The target is a GrlR family regulatory protein from Cognatishimia, or possibly one domain of it. Its binding site is a face of beta strands with exposed hydrophobic side chains, bordered by loops rich in polar and charged residues.

Target sequence: MAHPTDGYYEVNFASNVGNVGAGKLTMKDLTISGVDVGFLYDGAFQELKDDEYTGHVELRQHNKDMESVFGDFQTYKLMLKGQIRDGKAELSATMVGQEDLSLSVQMSRVSTHRRPRGF

Starting binder, a 66-residue minibinder: MYLYSDNGDYEVLESKDYYDEEKDRLIEDFELLFRSKKDGKRYLADLKVYSSDGKIDYELKQRPVN

Modelled complex:
């Protein structure tokens, strides 16, 4: 049974000091895998009430020439909270261990992605 | 496709995507220009992202440019 949040997403994020970034991720059964030009993402969401979610994501640098929007971090974790509804997400995120570092995160499911229907 | 507004340190020069019906995966191909704060050099990068049922994979090639 497919979870209603399953799919491929474009991700955009903005830090509280104006740095911006983008990435790609896939979500399956609330599990996240993602990538951008600098980092791999790995994590999961937990469903609360209604369309409210909490989550955690670990980011690991794969490109030493590309630093995080937060600076020179090779590996870090984010705690996320917000709403995911109808293929759109509005989330806030904070870095574990550096709570003054925050992001706003928007995700949009790729609308042109279709599963083939043979019948 | 997005253009980064981080004072010109990132730019997506080209992007395209298609769905590979035979392998049931989304393929996105990006050509990017970015500046490393580590060495101050600009890099031209080709990033391919492969997205399938709960899995993501990638290929990255890059070189410094003047």
């Amino acid at each position: 049974m497919a979870h209603p949040t399953d799919g491929y997403y474009e991700v955009n994020f903005a830090s509280n000091v104006g740095n911006v970034g983008a990435g790609k991720l896939t979500m399956k059964d609330l599990t996240i895998s993602g990538v951008d030009v600098g980092f791999l993402y790995d994590g999961a969401f937990q469903e609360l009430k209604d369309d409210e979610y909490t989550g955690h994501v670990e980011l690991r640098q794969h490109n030493k020439d590309m630093e995080s929007v937060f600076g020179d971090f090779q590996t870090y974790k984010l705690m996320l909270k917000g709403q995911i509804r109808d293929g759109k997400a509005e989330l806030s995120a904070t870095m574990v261990g550096q709570e003054d570092l925050s992001l706003s995160v928007q995700m949009s499911r790729v609308s042109t992605h279709r599963r083939p229907r043979g019948f | 496709m997005y253009l980064y507004s981080d004072n010109g340190d990132y730019e997506v020069l080209e992007s395209k995507d298609y769905y590979d019906e035979e392998k049931d995966r989304l393929i996105e191909d990006f050509e990017l220009l970015f500046r490393s704060k580590k060495d101050g050099k600009r890099y031209l990068a080709d990033l391919k992202v492969y997205s399938s049922d709960g899995k993501i994979d990638y290929e990255l090639k890059q070189r410094p440019v003047n």

The binder lays four strands across this site. In the middle, its Leu32, Phe34, Leu47, Val49, Ile56 and Tyr58 cover the patch around target Val35 and Val37. On one side, binder Glu28 and Asp53 form salt bridges with target Lys24 and Lys28. On the other, the binder meets the target loop running from His62 to Met66.

All structures and binding outcomes described here are predictions from a model, not measurements. Each mutant carries swaps in the binder and is compared with the current lead, the best design up to that point.

## Mutant 1

Tyr10Val with Gln62Asn is predicted to destabilize the complex relative to the starting design. Both shorter side chains keep their target partners: Val10 rests on Met66, and Asn62 hydrogen-bonds to Asn63 and Asp65. However, binder Ser36 loses its hold on Asp65, which suggests a looser fit against this loop.

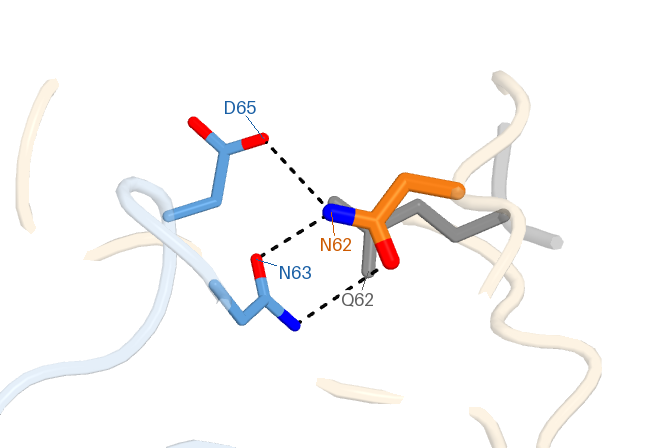
Gln62Asn beside target Asn63 and Asp65, with the old side chain gray, the new one orange and target residues blue. In every panel, a dashed line is a polar contact in that particular model; the text follows the consensus of the predictions, so the two can differ.

## Mutant 2

With Tyr10Ile, Leu32Glu, Phe34Tyr and Gln62Lys, predicted affinity decreases sharply, and the model cannot place the binder reliably. In the current lead, binder Leu32 and Phe34 cover target Val37. Bringing a carboxylate and a hydroxyl to that nonpolar spot may be costly, although the four swaps cannot be separated.

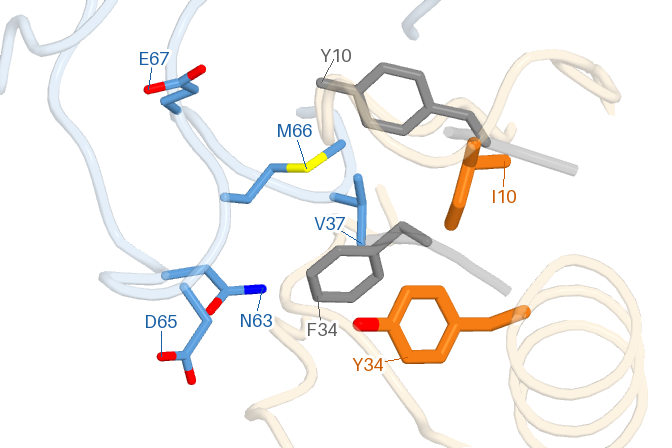
Tyr10Ile and Phe34Tyr laid onto the earlier pose, near target Val37, Asp65 and Met66.

## Mutant 3

Leu26Pro and Tyr43Asp make the design far less likely to bind, by the model. No dependable pose emerges, so only the old contacts offer clues: binder Leu26 lies against target Tyr8, and binder Tyr43 against target Asp65. Proline may disrupt the second strand, while the new aspartate could repel Asp65.

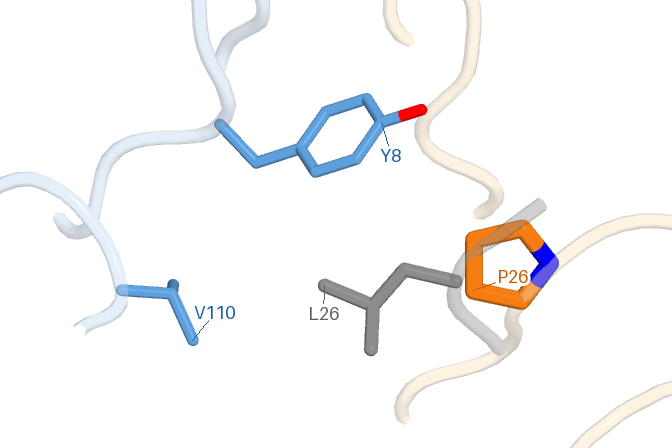
Leu26Pro laid onto the earlier pose, near target Tyr8 and Val110.

## Mutant 4

Tyr43Asp, now paired with Leu60Met, has a strongly negative predicted effect. The binder's placement is again uncertain. Methionine might fit target Asn63 less well than leucine does, but the swap shared with the previous mutant points to a negative charge facing target Asp65 as the likelier problem.

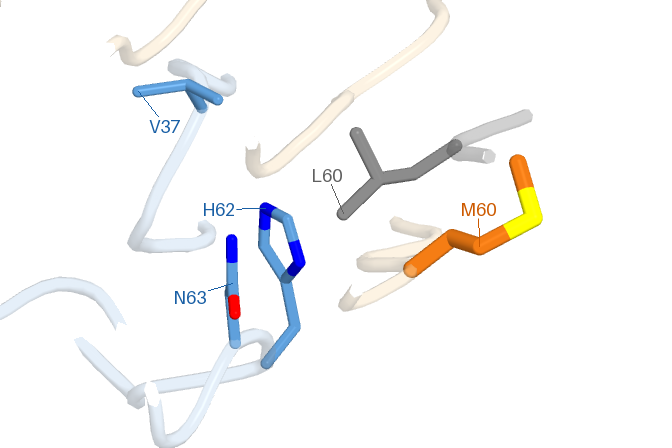
Leu60Met laid onto the earlier pose, near target Val37, His62 and Asn63.

## Mutant 5

Ile56Glu and Tyr58Leu are expected to reduce affinity greatly, and the model settles on no clear arrangement. In the current lead, Ile56 spans target Lys24, Leu25 and Ser33 through Val35, while Tyr58 reaches target Val35, Leu40 and His62. A buried glutamate would have to shed its water, and leucine probably cannot cover the area of the ring.

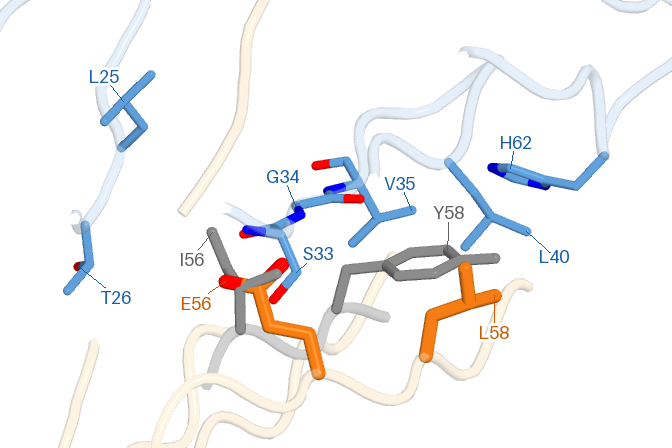
Ile56Glu and Tyr58Leu with target Leu25, Ser33, Gly34, Val35, Leu40 and His62.

## Mutant 6

Predicted affinity decreases steeply with Asp17His and Tyr58Asn, and the pose is unreliable. Binder Asp17 has no lasting contact with the target, so suspicion falls on position 58. A small, polar asparagine is probably a poor substitute for an aromatic ring against target Val35 and Leu40.

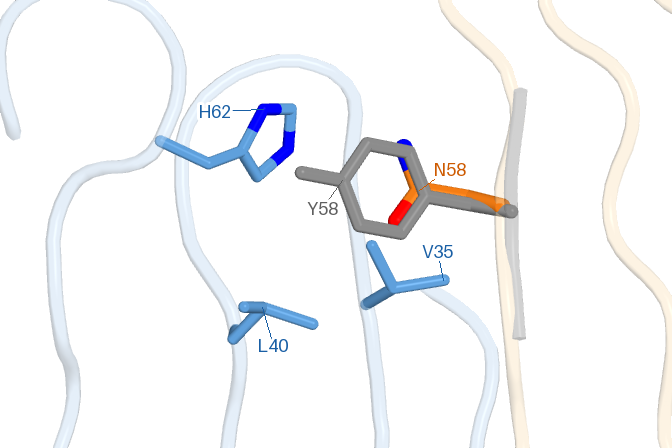
Tyr58Asn laid onto the earlier pose, near target Val35, Leu40 and His62.

## Mutant 7

Ser51Ala with Gln62Lys is predicted to stabilize the complex, and this mutant replaces the starting design as the current lead. Binder Lys62 keeps a hydrogen bond to target Asn63 and forms a salt bridge with Asp65, where glutamine offered a neutral hydrogen bond. Binder Ala51 presents a methyl group to target Tyr8, which binder Glu28 now also engages. Either swap could contribute, and Gln62Lys now looks an unlikely culprit in mutant 2.

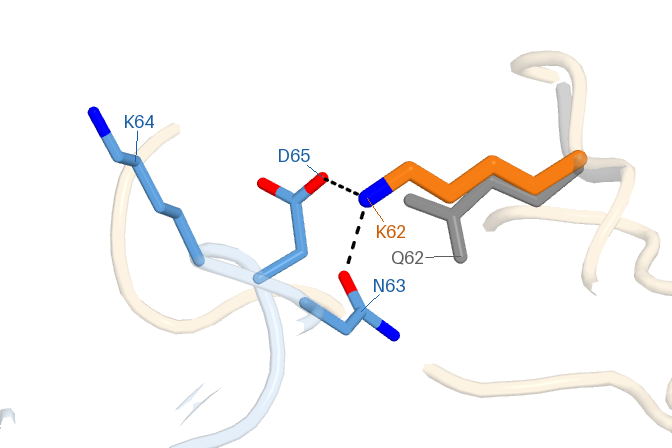
Gln62Lys with target Asn63, Lys64 and Asp65.

## Mutant 8

Together, Tyr19Gln, Phe34Gln, Lys37His and Leu47Gly are predicted to destabilize the complex severely, leaving no trustworthy pose. All four original residues touch the target. Glycine removes the side chain that position 47 sets on target Val37, and glutamine removes the ring beside target Met66. Lost hydrophobic packing is a plausible cause, perhaps compounded by glycine weakening its strand.

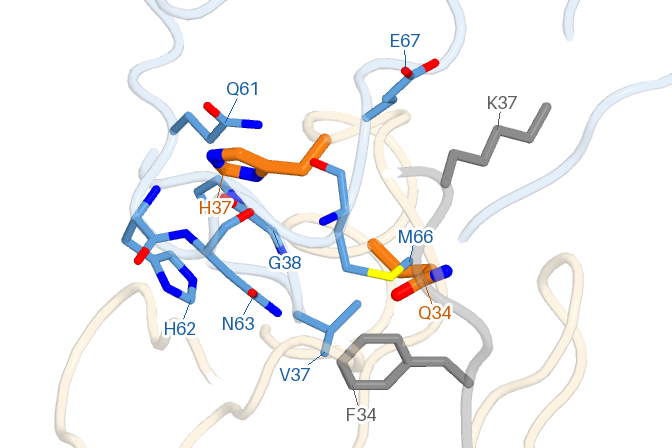
Phe34Gln and Lys37His laid onto the earlier pose, near target Val37, Met66 and Glu67.

## Mutant 9

Predicted affinity increases with Asp46Asn and Val49Ile, and both pass into the current lead. Binder Ile49 meets target Lys24 and Val35 just as valine does, but its extra carbon may fill the space more snugly. Position 46 has no steady target partner in either form, though removing its charge could help indirectly.

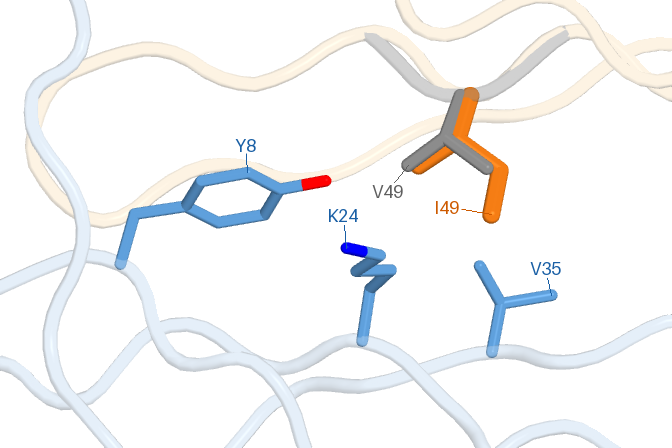
Val49Ile with target Tyr8, Lys24 and Val35.

## Mutant 10

Tyr2Asp and Asp17Glu leave predicted affinity about the same, so the current lead stays. Binder Tyr2 lies against target Ala22, Asp36, Val37 and Met66, whereas Asp2 only grazes target Glu10 and Asn12. The pose shifts and binder Met1 loses contacts too, while position 17 remains off the interface. The packing modelled for the binder's N-terminus apparently contributes little.

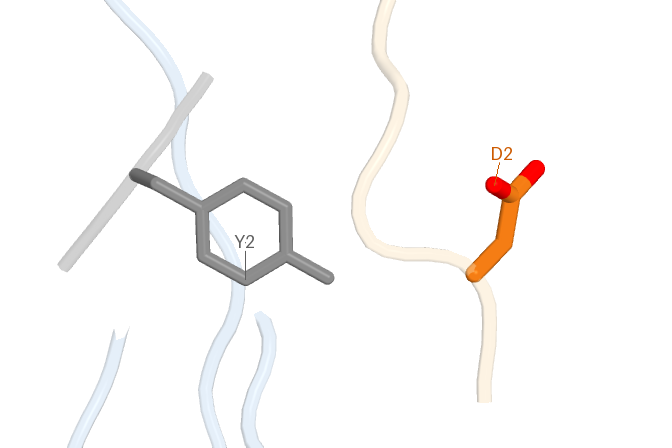
Tyr2Asp, with the old binder laid onto the new pose and no target residue near enough to draw.

## Mutant 11

The predicted effect of Ile56Leu with Lys62Tyr is strongly negative. Leucine branches farther from the backbone than isoleucine, and position 56 loses touch with target Lys24 and Val35. Binder Tyr62 hydrogen-bonds to target Asn63 and Asp65 but cannot form the salt bridge. Shape at the first position, charge at the second, or both may explain the drop.

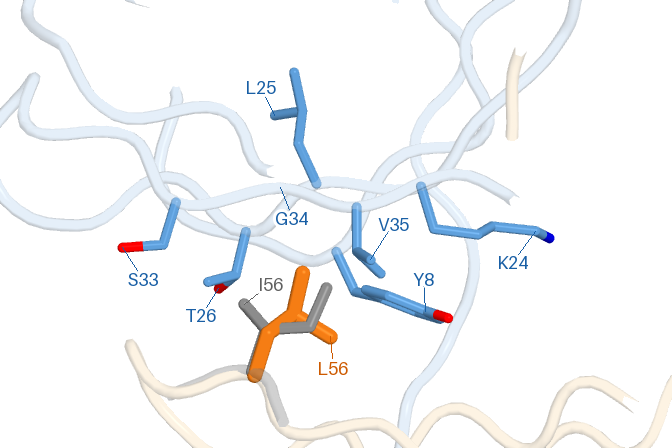
Ile56Leu among target Lys24, Leu25, Thr26, Ser33, Gly34 and Val35.

## Mutant 12

A mutant carrying Met1Leu, Leu13Tyr, Leu32Glu and Ile49Val is much less likely to bind, by the model. Binder Leu1 keeps several of methionine's partners, and position 13 stays clear of the target. Binder Glu32 still contacts target Val37, now putting a charge against a hydrophobic side chain. That swap, shared with mutant 2, is the main suspect, although reverting position 49 may also cost something.

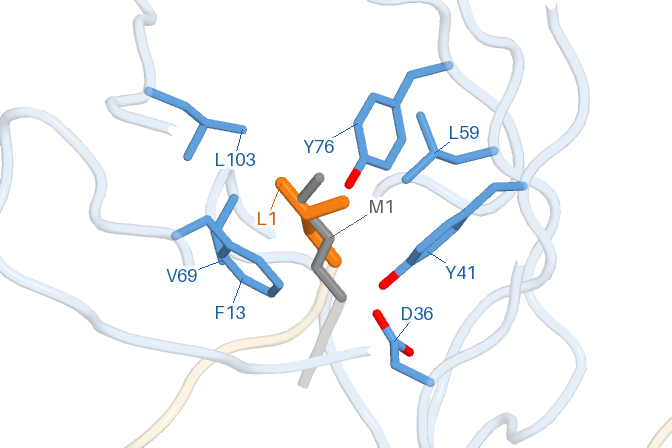
Met1Leu among target Phe13, Asp36, Tyr41, Leu59, Val69 and Tyr76.

## Mutant 13

Leu3Ser, Asp9Gly, Asp17Glu and Asp39Ser are expected to enhance affinity, and all four join the current lead. Asp39Ser removes a negative charge close to target Asp65, plausibly easing repulsion. Binder Gly9 brushes target Met66, Ser3 gives up leucine's contacts with target Asn19 and Val69, and binder Glu17 has no steady partner.

The pose also shifts: binder Met1 loses contacts, binder Lys38 reaches target Asp72, and binder Tyr43 hydrogen-bonds to Asp65. With so much changing, no single swap can take the credit.

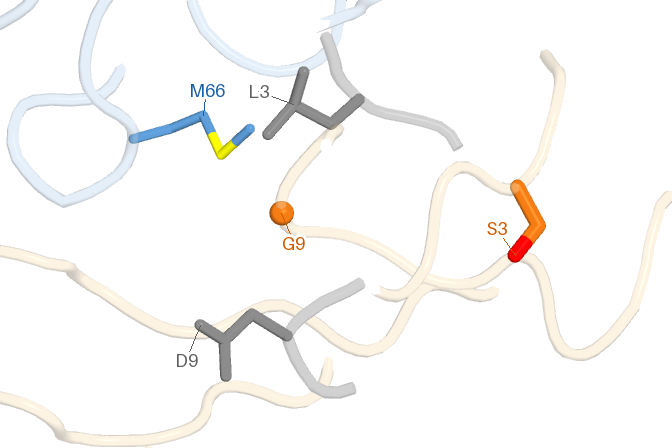
Leu3Ser and Asp9Gly with target Met66, the old binder laid onto the new pose.

## Mutant 14

With Phe30Gln and Asp53Trp, predicted affinity decreases. Binder position 30 only skims target Lys24 before and after. Binder Trp53 leans on target Lys28 and Gly118 but forfeits aspartate's salt bridge to Lys28, and binder Tyr10 and Leu47 come away from target Val37. The added bulk does not seem to repay those losses.

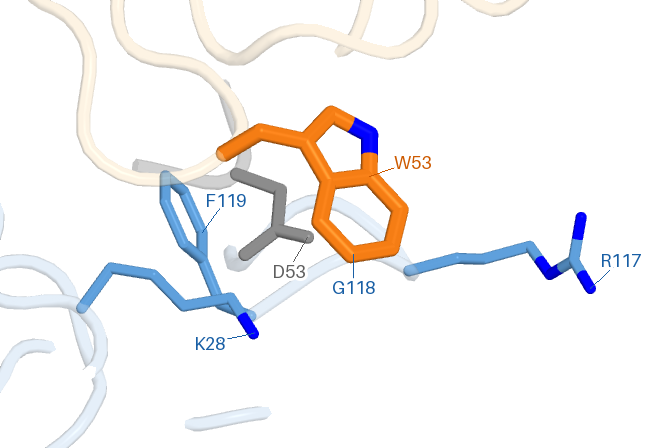
Asp53Trp with target Lys28, Arg117, Gly118 and Phe119.

## Mutant 15

Glu21Asp and Glu28Met are expected to reduce affinity. Binder position 21 gives up only a glancing contact with target Arg114. Binder Met28 still lies along target Lys24, but it loses glutamate's salt bridge there and its hydrogen bond to target Tyr8. This spot appears to favor a carboxylate over a nonpolar side chain of similar length.

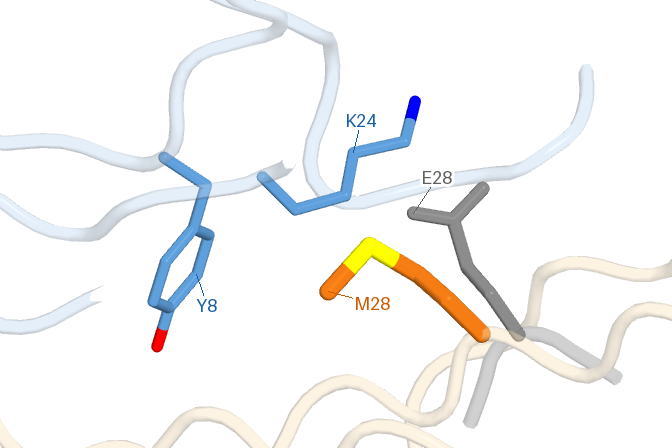
Glu28Met with target Tyr8 and Lys24.

## Mutant 16

The combination of Met1Trp, Lys38Asn, Ile49Thr and Leu60Ile is predicted to destabilize the complex greatly. Binder Asn38 trades a salt bridge with target Asp72 for hydrogen bonds to Glu67. The smaller, more polar Thr49 loses target Lys24, binder Ile60 moves from target Asn63 to His62, and binder Trp1 finds no steady partner. The lost charge pair and thinner central packing are both reasonable explanations.

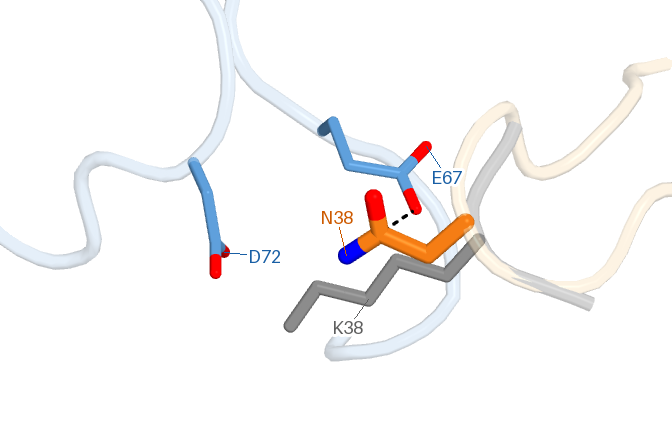
Lys38Asn with target Glu67 and Asp72.

## Mutant 17

The predicted effect of Gly8Met and Lys37Pro is roughly neutral, and neither is kept. Both sit in binder loops, where faint contacts become firmer: Met8 with target Val20, and Pro37 with target Glu67. Extra packing at the rim of the site seems to be worth little.

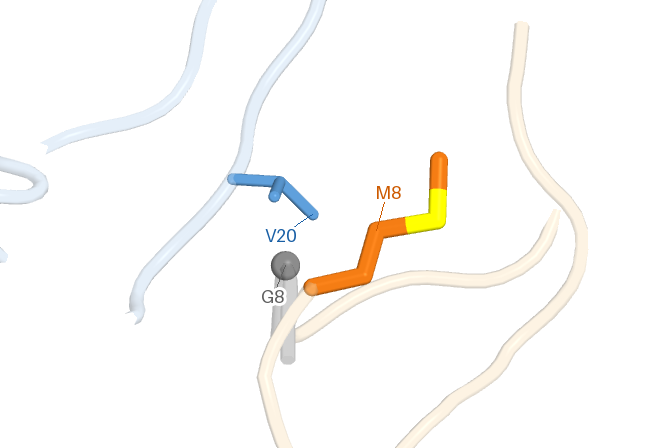
Gly8Met beside target Val20.

## Mutant 18

Predicted affinity is essentially unchanged by Asp24Glu and Asp53Asn, so the current lead stands. Binder Asn53 loses the salt bridge to target Lys28, and position 24 loses a marginal contact with target Arg117. Meanwhile, binder Glu21 gains a salt bridge with target Arg114, which may compensate.

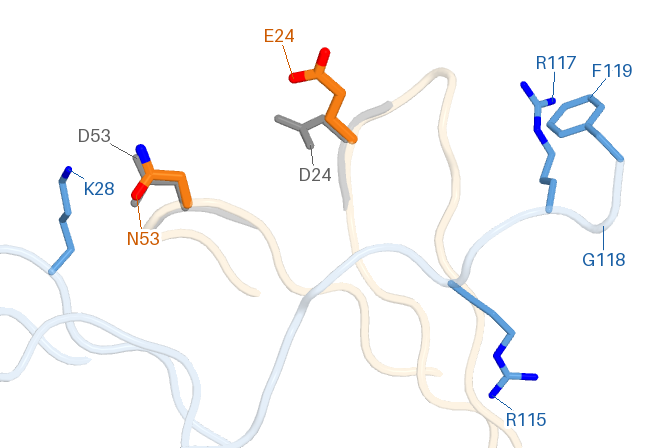
Asp53Asn and Asp24Glu with target Lys28, Arg115 and Arg117.

## The final design

The best design overall is mutant 13, which differs from the start by Leu3Ser, Asp9Gly, Asp17Glu, Asp39Ser, Asp46Asn, Val49Ile, Ser51Ala and Gln62Lys. By the model, it is far more likely to bind than the starting design, and its interface is predicted with confidence.

Final sequence: MYSYSDNGGYEVLESKEYYDEEKDRLIEDFELLFRSKKSGKRYLANLKIYASDGKIDYELKKRPVN

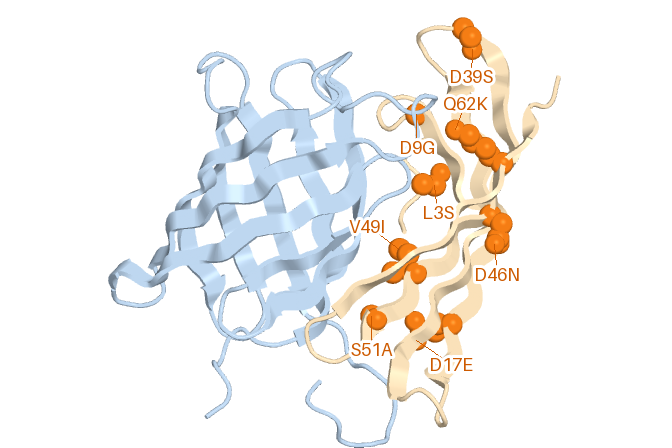
The whole final complex, with the target pale blue, the binder pale orange and side chains that differ from the start as orange spheres.

## What this target wants

Because every mutant combines swaps, preferences at single positions are inferences. The predictions favor a hydrophobic center on the binder's strands: Leu32, Phe34 and Leu47 over target Val37, and Ile49, Ile56 and an aromatic Tyr58 around target Val35. Nonpolar binder Leu26 and Ala51 suit target Tyr8.

Around that center, they favor complementary charges. Binder Glu28 pairs with target Lys24 and hydrogen-bonds to Tyr8, while the pairing of binder Asp53 with target Lys28 appears more replaceable. On the acidic side, binder Lys62 and Tyr43 engage target Asp65, and binder Lys38 meets target Asp72.

The predictions argue against acidic side chains at binder positions 32 and 56 in the center, or at 39 and 43 near target Asp65. They also disfavor proline or glycine in the contacting strands, smaller or more polar central side chains, and giving up salt bridges without compensation. Added packing from the binder's N-terminus or outer loops offers little predicted benefit compared with a closely fitted center flanked by matched charges.